A nanobody against a HEPN domain-containing protein

The surface that the nanobody covered on its target, a HEPN domain-containing protein, was made of two helical stretches and the loop between them. Leucines, isoleucines and a methionine lay there among glutamates, lysines and glutamines.

Target sequence: MIDPYRRGWALRYLREAKAELEAARKMPYMAPSLILEAIRKARNAIYYSLGEPAFIENVVRENIEKPQAGNDPILKCLVEIEEMLQQLAQLEEVNEEKAMKQADSLIQLASEIVEAVIGEKVEE

Starting nanobody, the first baseline: QVQLVESGGGLVQAGGSLRLSCAASGSISFLTIMGWYRQAPGKERELVAAITPLGRAKYADSVKGRFTISRDNAKNTVYLQMNSLKPEDTAVYYCNFEKLVFGSTEGEPDEYWGKGTPVTVSS

In silico complex, binder last:
Amino acid sequence: MIDPYRRGWALRYLREAKAELEAARKMPYMAPSLILEAIRKARNAIYYSLGEPAFIENVVRENIEKPQAGNDPILKCLVEIEEMLQQLAQLEEVNEEKAMKQADSLIQLASEIVEAVIGEKVEE
Amino acid sequence: QVQLVESGGGLVQAGGSLRLSCAASGSISFLTIMGWYRQAPGKERELVAAITPLGRAKYADSVKGRFTISRDNAKNTVYLQMNSLKPEDTAVYYCNFEKLVFGSTEGEPDEYWGKGTPVTVSS
């Protein structure tokens, strides 16, 4: 069972991720940075739902460097999200419409994971 | 290169059932939404159902309760079980795989479409 502190942060990060993506729709000038931050917050929501964020981040980093035979679907999600964030941070230009769609899908996936962990539905 | 191969379409009487399958040839990112779309003659292509990597499904209102989407991640395959078929379900059904993240290889597409499999539901 998740403790109230981590539950609270996980839910807050999901709400903020959704709000930042909506703001990106309204502010095209700021959209690339808002999209990136929304994805980071969706990732953080998953981290907080699973455990101590620094520990989870370390496990993810280890699996990027030395992929293991583990079949944890959530870990696979986190590894691929982290790889995407690293690629986006290095791009000079991002296709905003594509990135918006991908961020929307990733936030929805993060909500699915958090809901599974906390045992209750998270409103979109 | 990834190719999507649909199967299971055909002609069926109203009230009948069909099961569509769509398998990917090649390597597919785990962060992929798999889905089914359909297009009837003279109409826009519409989403029928989609399923996330972890198994959460979403359906068009017109098919809720009658259609069930599922996926087999080990086989990179998505299925659509269509029950209680109606003539208005007549369409070409397309599978779609959409990546949630950028690929690591420059020039790779972020989504794939099948060629389509016709479904005809007679009265």

All structures and all shifts in binding came from computation, with none measured experimentally. Residues were numbered sequentially along each chain, without an antibody numbering scheme.

The first variant, L100->N in the binder's CDR3, came out behind in the prediction. Leucine had rested against target S105 and L106, and the polar amide of asparagine was probably a poor substitute for that hydrocarbon surface. The variant could not be placed reliably, so its own contacts were unknown.

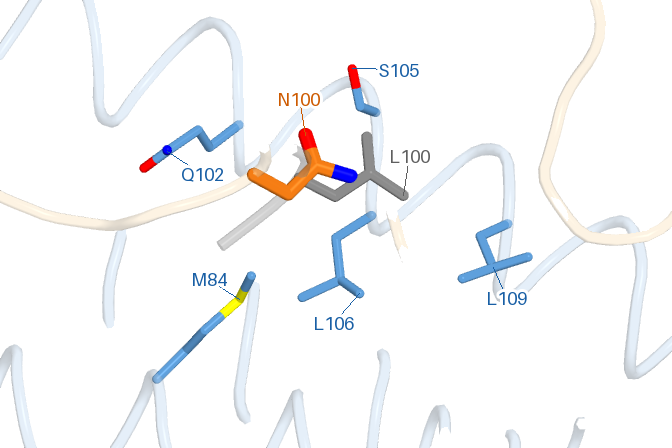
L100->N near target M84, Q102, S105, L106 and L109, with the old side chain gray, the new one orange and target residues blue. The close-ups each come from a single predicted structure, whose polar contacts are dashed; the text goes by what most predictions agree on, which may be fewer bonds.

With E111->N, also in CDR3, the modelled interaction stayed about level, and the baseline was kept. The glutamate had made no lasting contact with the target, so there was perhaps little to lose, although the variant's placement was uncertain.

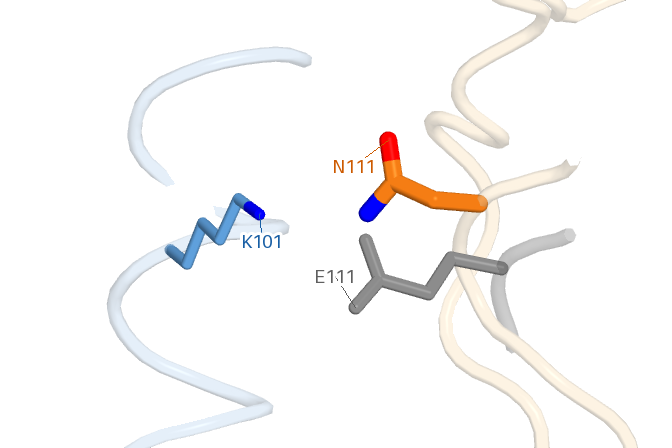
E111->N near target K101.

The CDR1 mutation F30->L made the modelled interaction weaker. Phenylalanine had lain against target P73, K76 and C77 while its backbone hydrogen-bonded to target E80. No dependable arrangement emerged for the variant, but leucine is also hydrophobic, which suggested that the ring's size or flatness mattered.

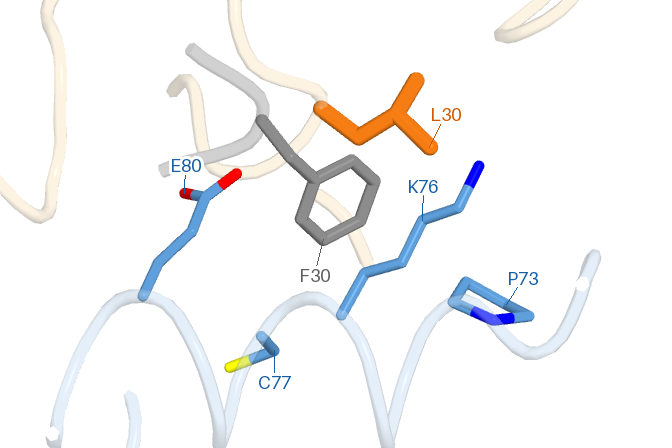
F30->L beside target P73, K76, C77 and E80.

At the same position, F30->E fell behind in the prediction. It too lacked a trustworthy placement. A carboxylate would be costly to strip of water against proline and cysteine, and nearby target K76 evidently offered too little compensation.

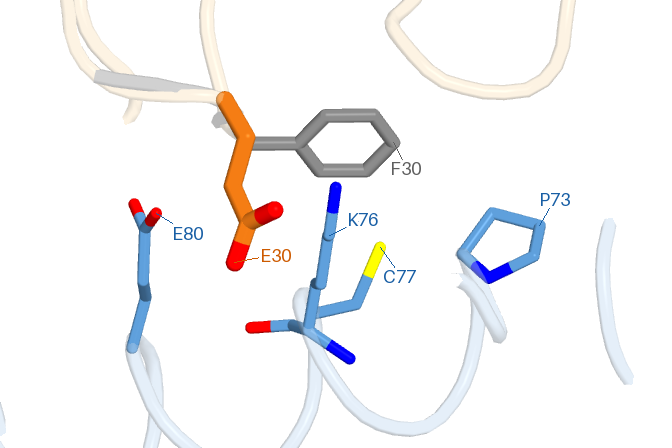
F30->E, superimposed on the baseline's pose, with target P73, K76, C77 and E80.

Next door in CDR1, S29->R came out far ahead in the prediction. Serine had offered a hydrogen bond to target E80, whereas arginine lay along that residue and formed salt bridges with both it and target E83. A long, positive side chain appeared well suited to acids about one helical turn apart. This variant became the baseline.

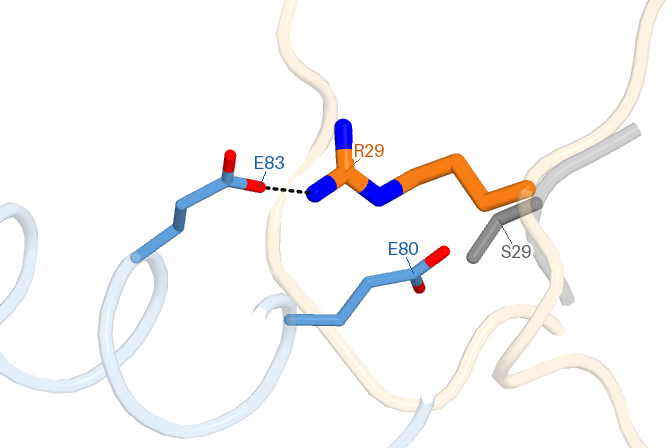
S29->R with target E80 and E83.

The modelled interaction got stronger with V101->G in CDR3. Valine's contact with target M84 disappeared, but the glycine backbone hydrogen-bonded to target K98 and Q102. The backbones of binder F102 and G103 also bonded to target Q87, and binder L100 reached target Q102. Glycine's flexibility and lack of bulk may have let the loop settle against the helices. The mutation was carried forward alongside R29.

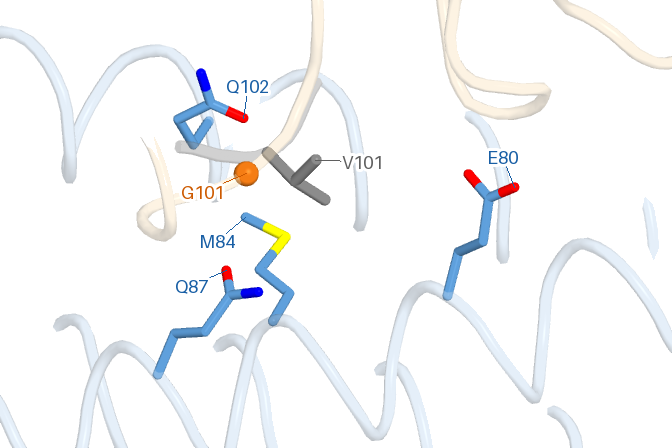
V101->G with target E80, M84, Q87 and Q102.

A variant combining R29->Y and L100->Y dropped far behind in the prediction. Tyrosine could not reproduce arginine's salt bridges to target E80 and E83, and its ring may have crowded the place where leucine met target Q102 and S105. With two mutations and no reliable structure, the loss could not be apportioned.

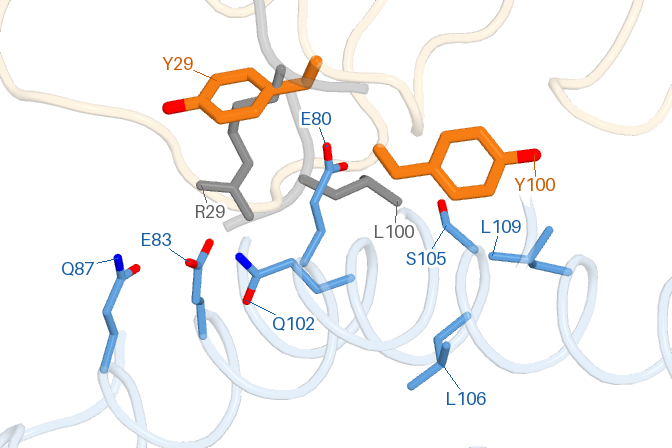
R29->Y and L100->Y with target E80, E83, Q87, Q102, S105, L106 and L109.

Together, F30->M and G101->F left the modelled interaction much weaker. Methionine kept the contacts that phenylalanine had made. Binder F101 touched target M84 and retained the backbone bond to target Q102, but lost the one to target K98. Nearby, binder E98 stopped packing against target K101, and binder K99 and L100 lost contact with target Q102, which gained a bond to the backbone of binder F102. Added bulk may have rearranged CDR3, though neither mutation was tested alone.

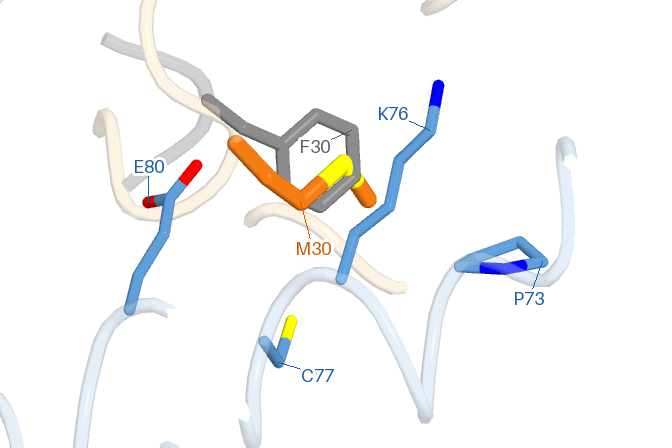
F30->M beside target P73, K76, C77 and E80.

The single mutation F30->D put the design far behind in the prediction. Its complex was too uncertain to interpret. Aspartate, short and charged, presumably covered little of target P73, K76 and C77 and may have been repelled by target E80.

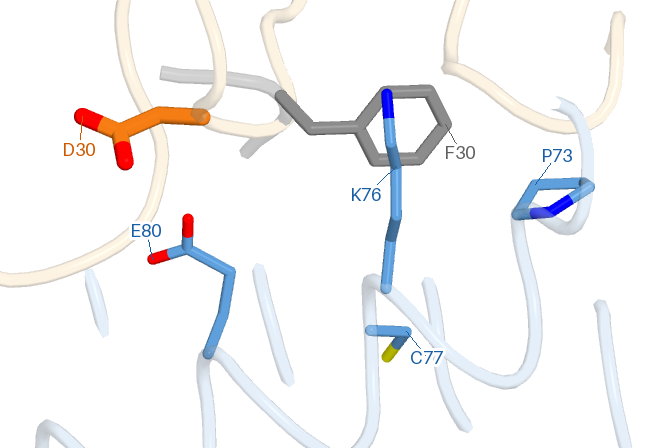
F30->D beside target P73, K76, C77 and E80.

The adjacent CDR3 mutations E98->F and K99->E came out ahead in the prediction. Binder position 98 gave up a salt bridge to target K101 and instead laid a ring against target K98, K101 and Q102, whose methylene groups offer nonpolar surface beneath polar tips. Position 99 lost its backbone bond to target Q102, while binder L100 exchanged packing on that glutamine for a backbone bond. Binder I33 gained contact with target S105, and binder E106 with target L91, although the links from binder R29 to target E83 and from binder G101 to target K98 lapsed. Neither mutation could be credited separately, and both entered the baseline.

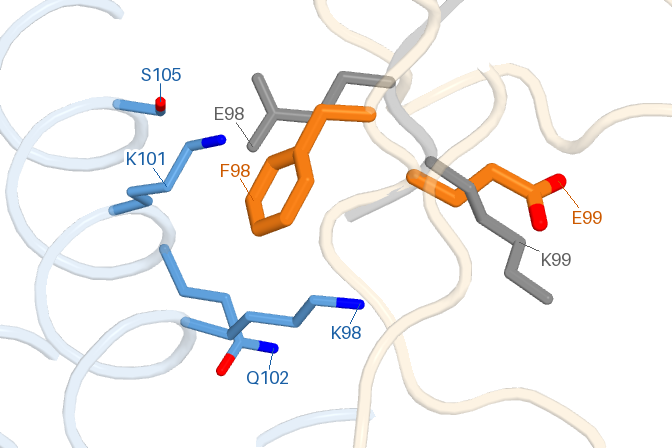
E98->F and K99->E with target K98, K101, Q102 and S105.

In CDR2, R56->H made the modelled interaction far weaker. Arginine had packed against target E112, formed a backbone hydrogen bond with it and made a salt bridge to target E115. Histidine kept only the packing. Shorter and mostly uncharged, it seemed ill matched to this acidic stretch of helix.

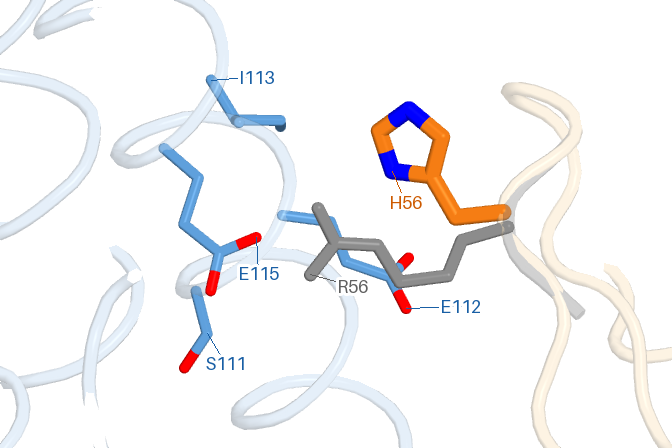
R56->H with target S111, E112, I113 and E115.

The prediction hardly moved for I33->V in CDR1, and the baseline stood. Isoleucine had leaned on target S105, which valine, one carbon smaller, only grazed. That contact apparently contributed little.

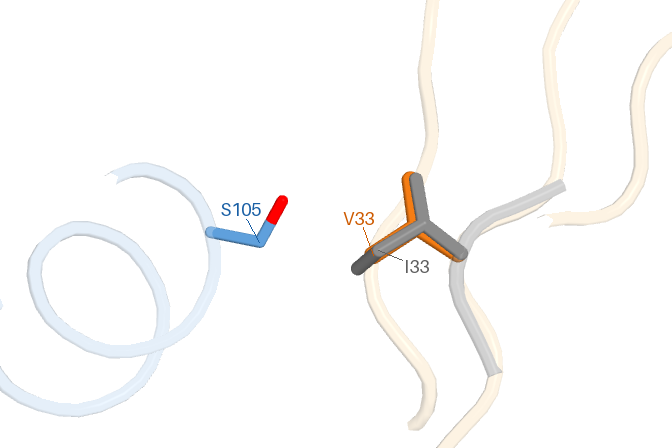
I33->V beside target S105.

The variant R56->L finished far behind in the prediction. Like histidine, leucine still touched target E112 but lost both the backbone bond and the salt bridge to target E115. Contacts also shifted in the other loops, with binder I33 leaving target S105 and binder F98 leaving target K98. Both replacements implied that packing alone could not stand in for arginine's reach and charge.

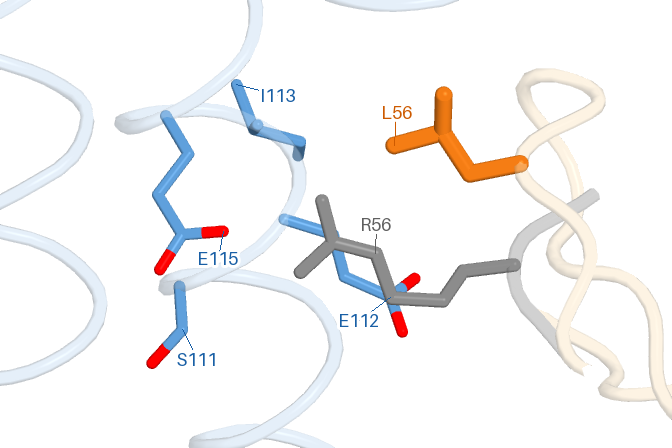
R56->L with target S111, E112, I113 and E115.

With K58->A in CDR2, the modelled interaction weakened sharply. Lysine had rested on target Q108, whereas alanine made no consistent contact. Binder L31, I33 and F98 lost packing against target I81, S105 and K98 respectively, although binder R29 regained target E83 and CDR3 added backbone bonds to target Q102. Lysine may have helped to seat the nanobody, but its direct contact did not explain so large an effect.

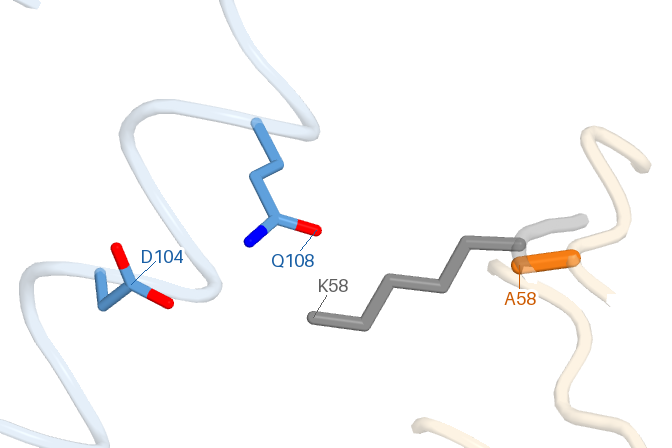
K58->A near target D104 and Q108.

Pairing F30->S in CDR1 with L54->Y in CDR2 left the design far behind in the prediction. Both original side chains had touched target P73 and C77, and the leucine had also met target L109, E112 and I113. Serine may have uncovered this largely nonpolar patch while tyrosine overfilled it, but no credible placement was obtained and the two effects could not be separated.

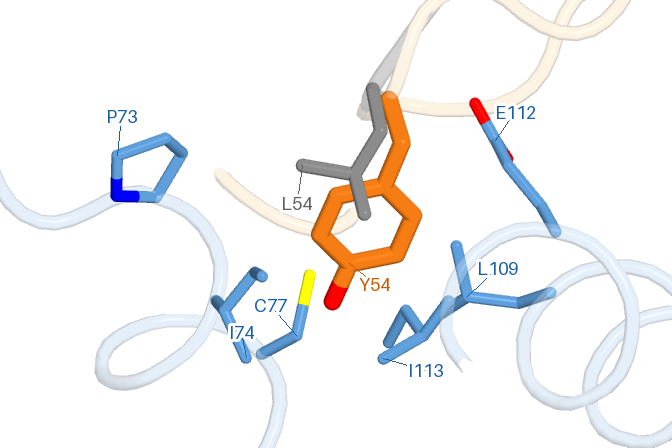
L54->Y, superimposed on the baseline's pose, with target P73, I74, C77, L109, E112 and I113.

The best design overall carried S29->R, V101->G, E98->F and K99->E. It came out far ahead of the starting nanobody in the prediction, and its interface was modelled with confidence.

Final sequence: QVQLVESGGGLVQAGGSLRLSCAASGSIRFLTIMGWYRQAPGKERELVAAITPLGRAKYADSVKGRFTISRDNAKNTVYLQMNSLKPEDTAVYYCNFFELGFGSTEGEPDEYWGKGTPVTVSS

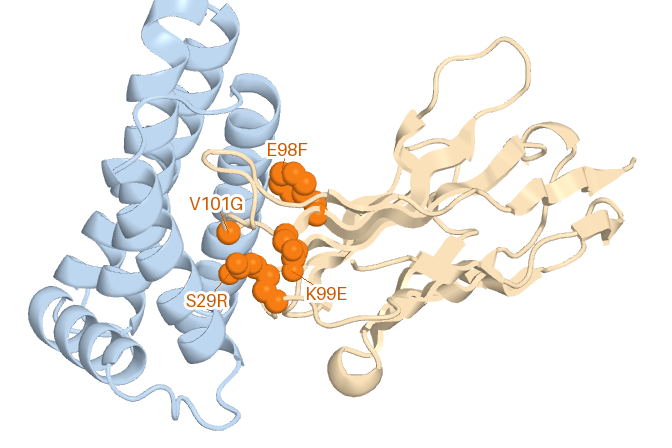
The whole final complex, with the target pale blue, the binder pale orange and side chains that differ from the start as orange spheres.

Against this target, the predictions favored long, positive side chains facing the acidic sites: arginine at binder position 29 for target E80, and at 56 for target E112 and E115. They also favored keeping binder K58 by target Q108, binder F30 over target P73, K76 and C77, and binder L100 against target S105 and L106. In CDR3 they preferred glycine at 101, probably for the backbone freedom it allowed, and phenylalanine at 98 together with glutamate at 99.

Binder L31, L54 and F102 supplied further nonpolar packing in the final model, binder T52 hydrogen-bonded to target E112, and binder E108 and E111 paired with target K98 and K101, although the separate worth of these contacts was not established. The changes to avoid, according to the predictions, were an acid or leucine at binder position 30, asparagine at 100, and shorter, uncharged side chains at 56 or 58.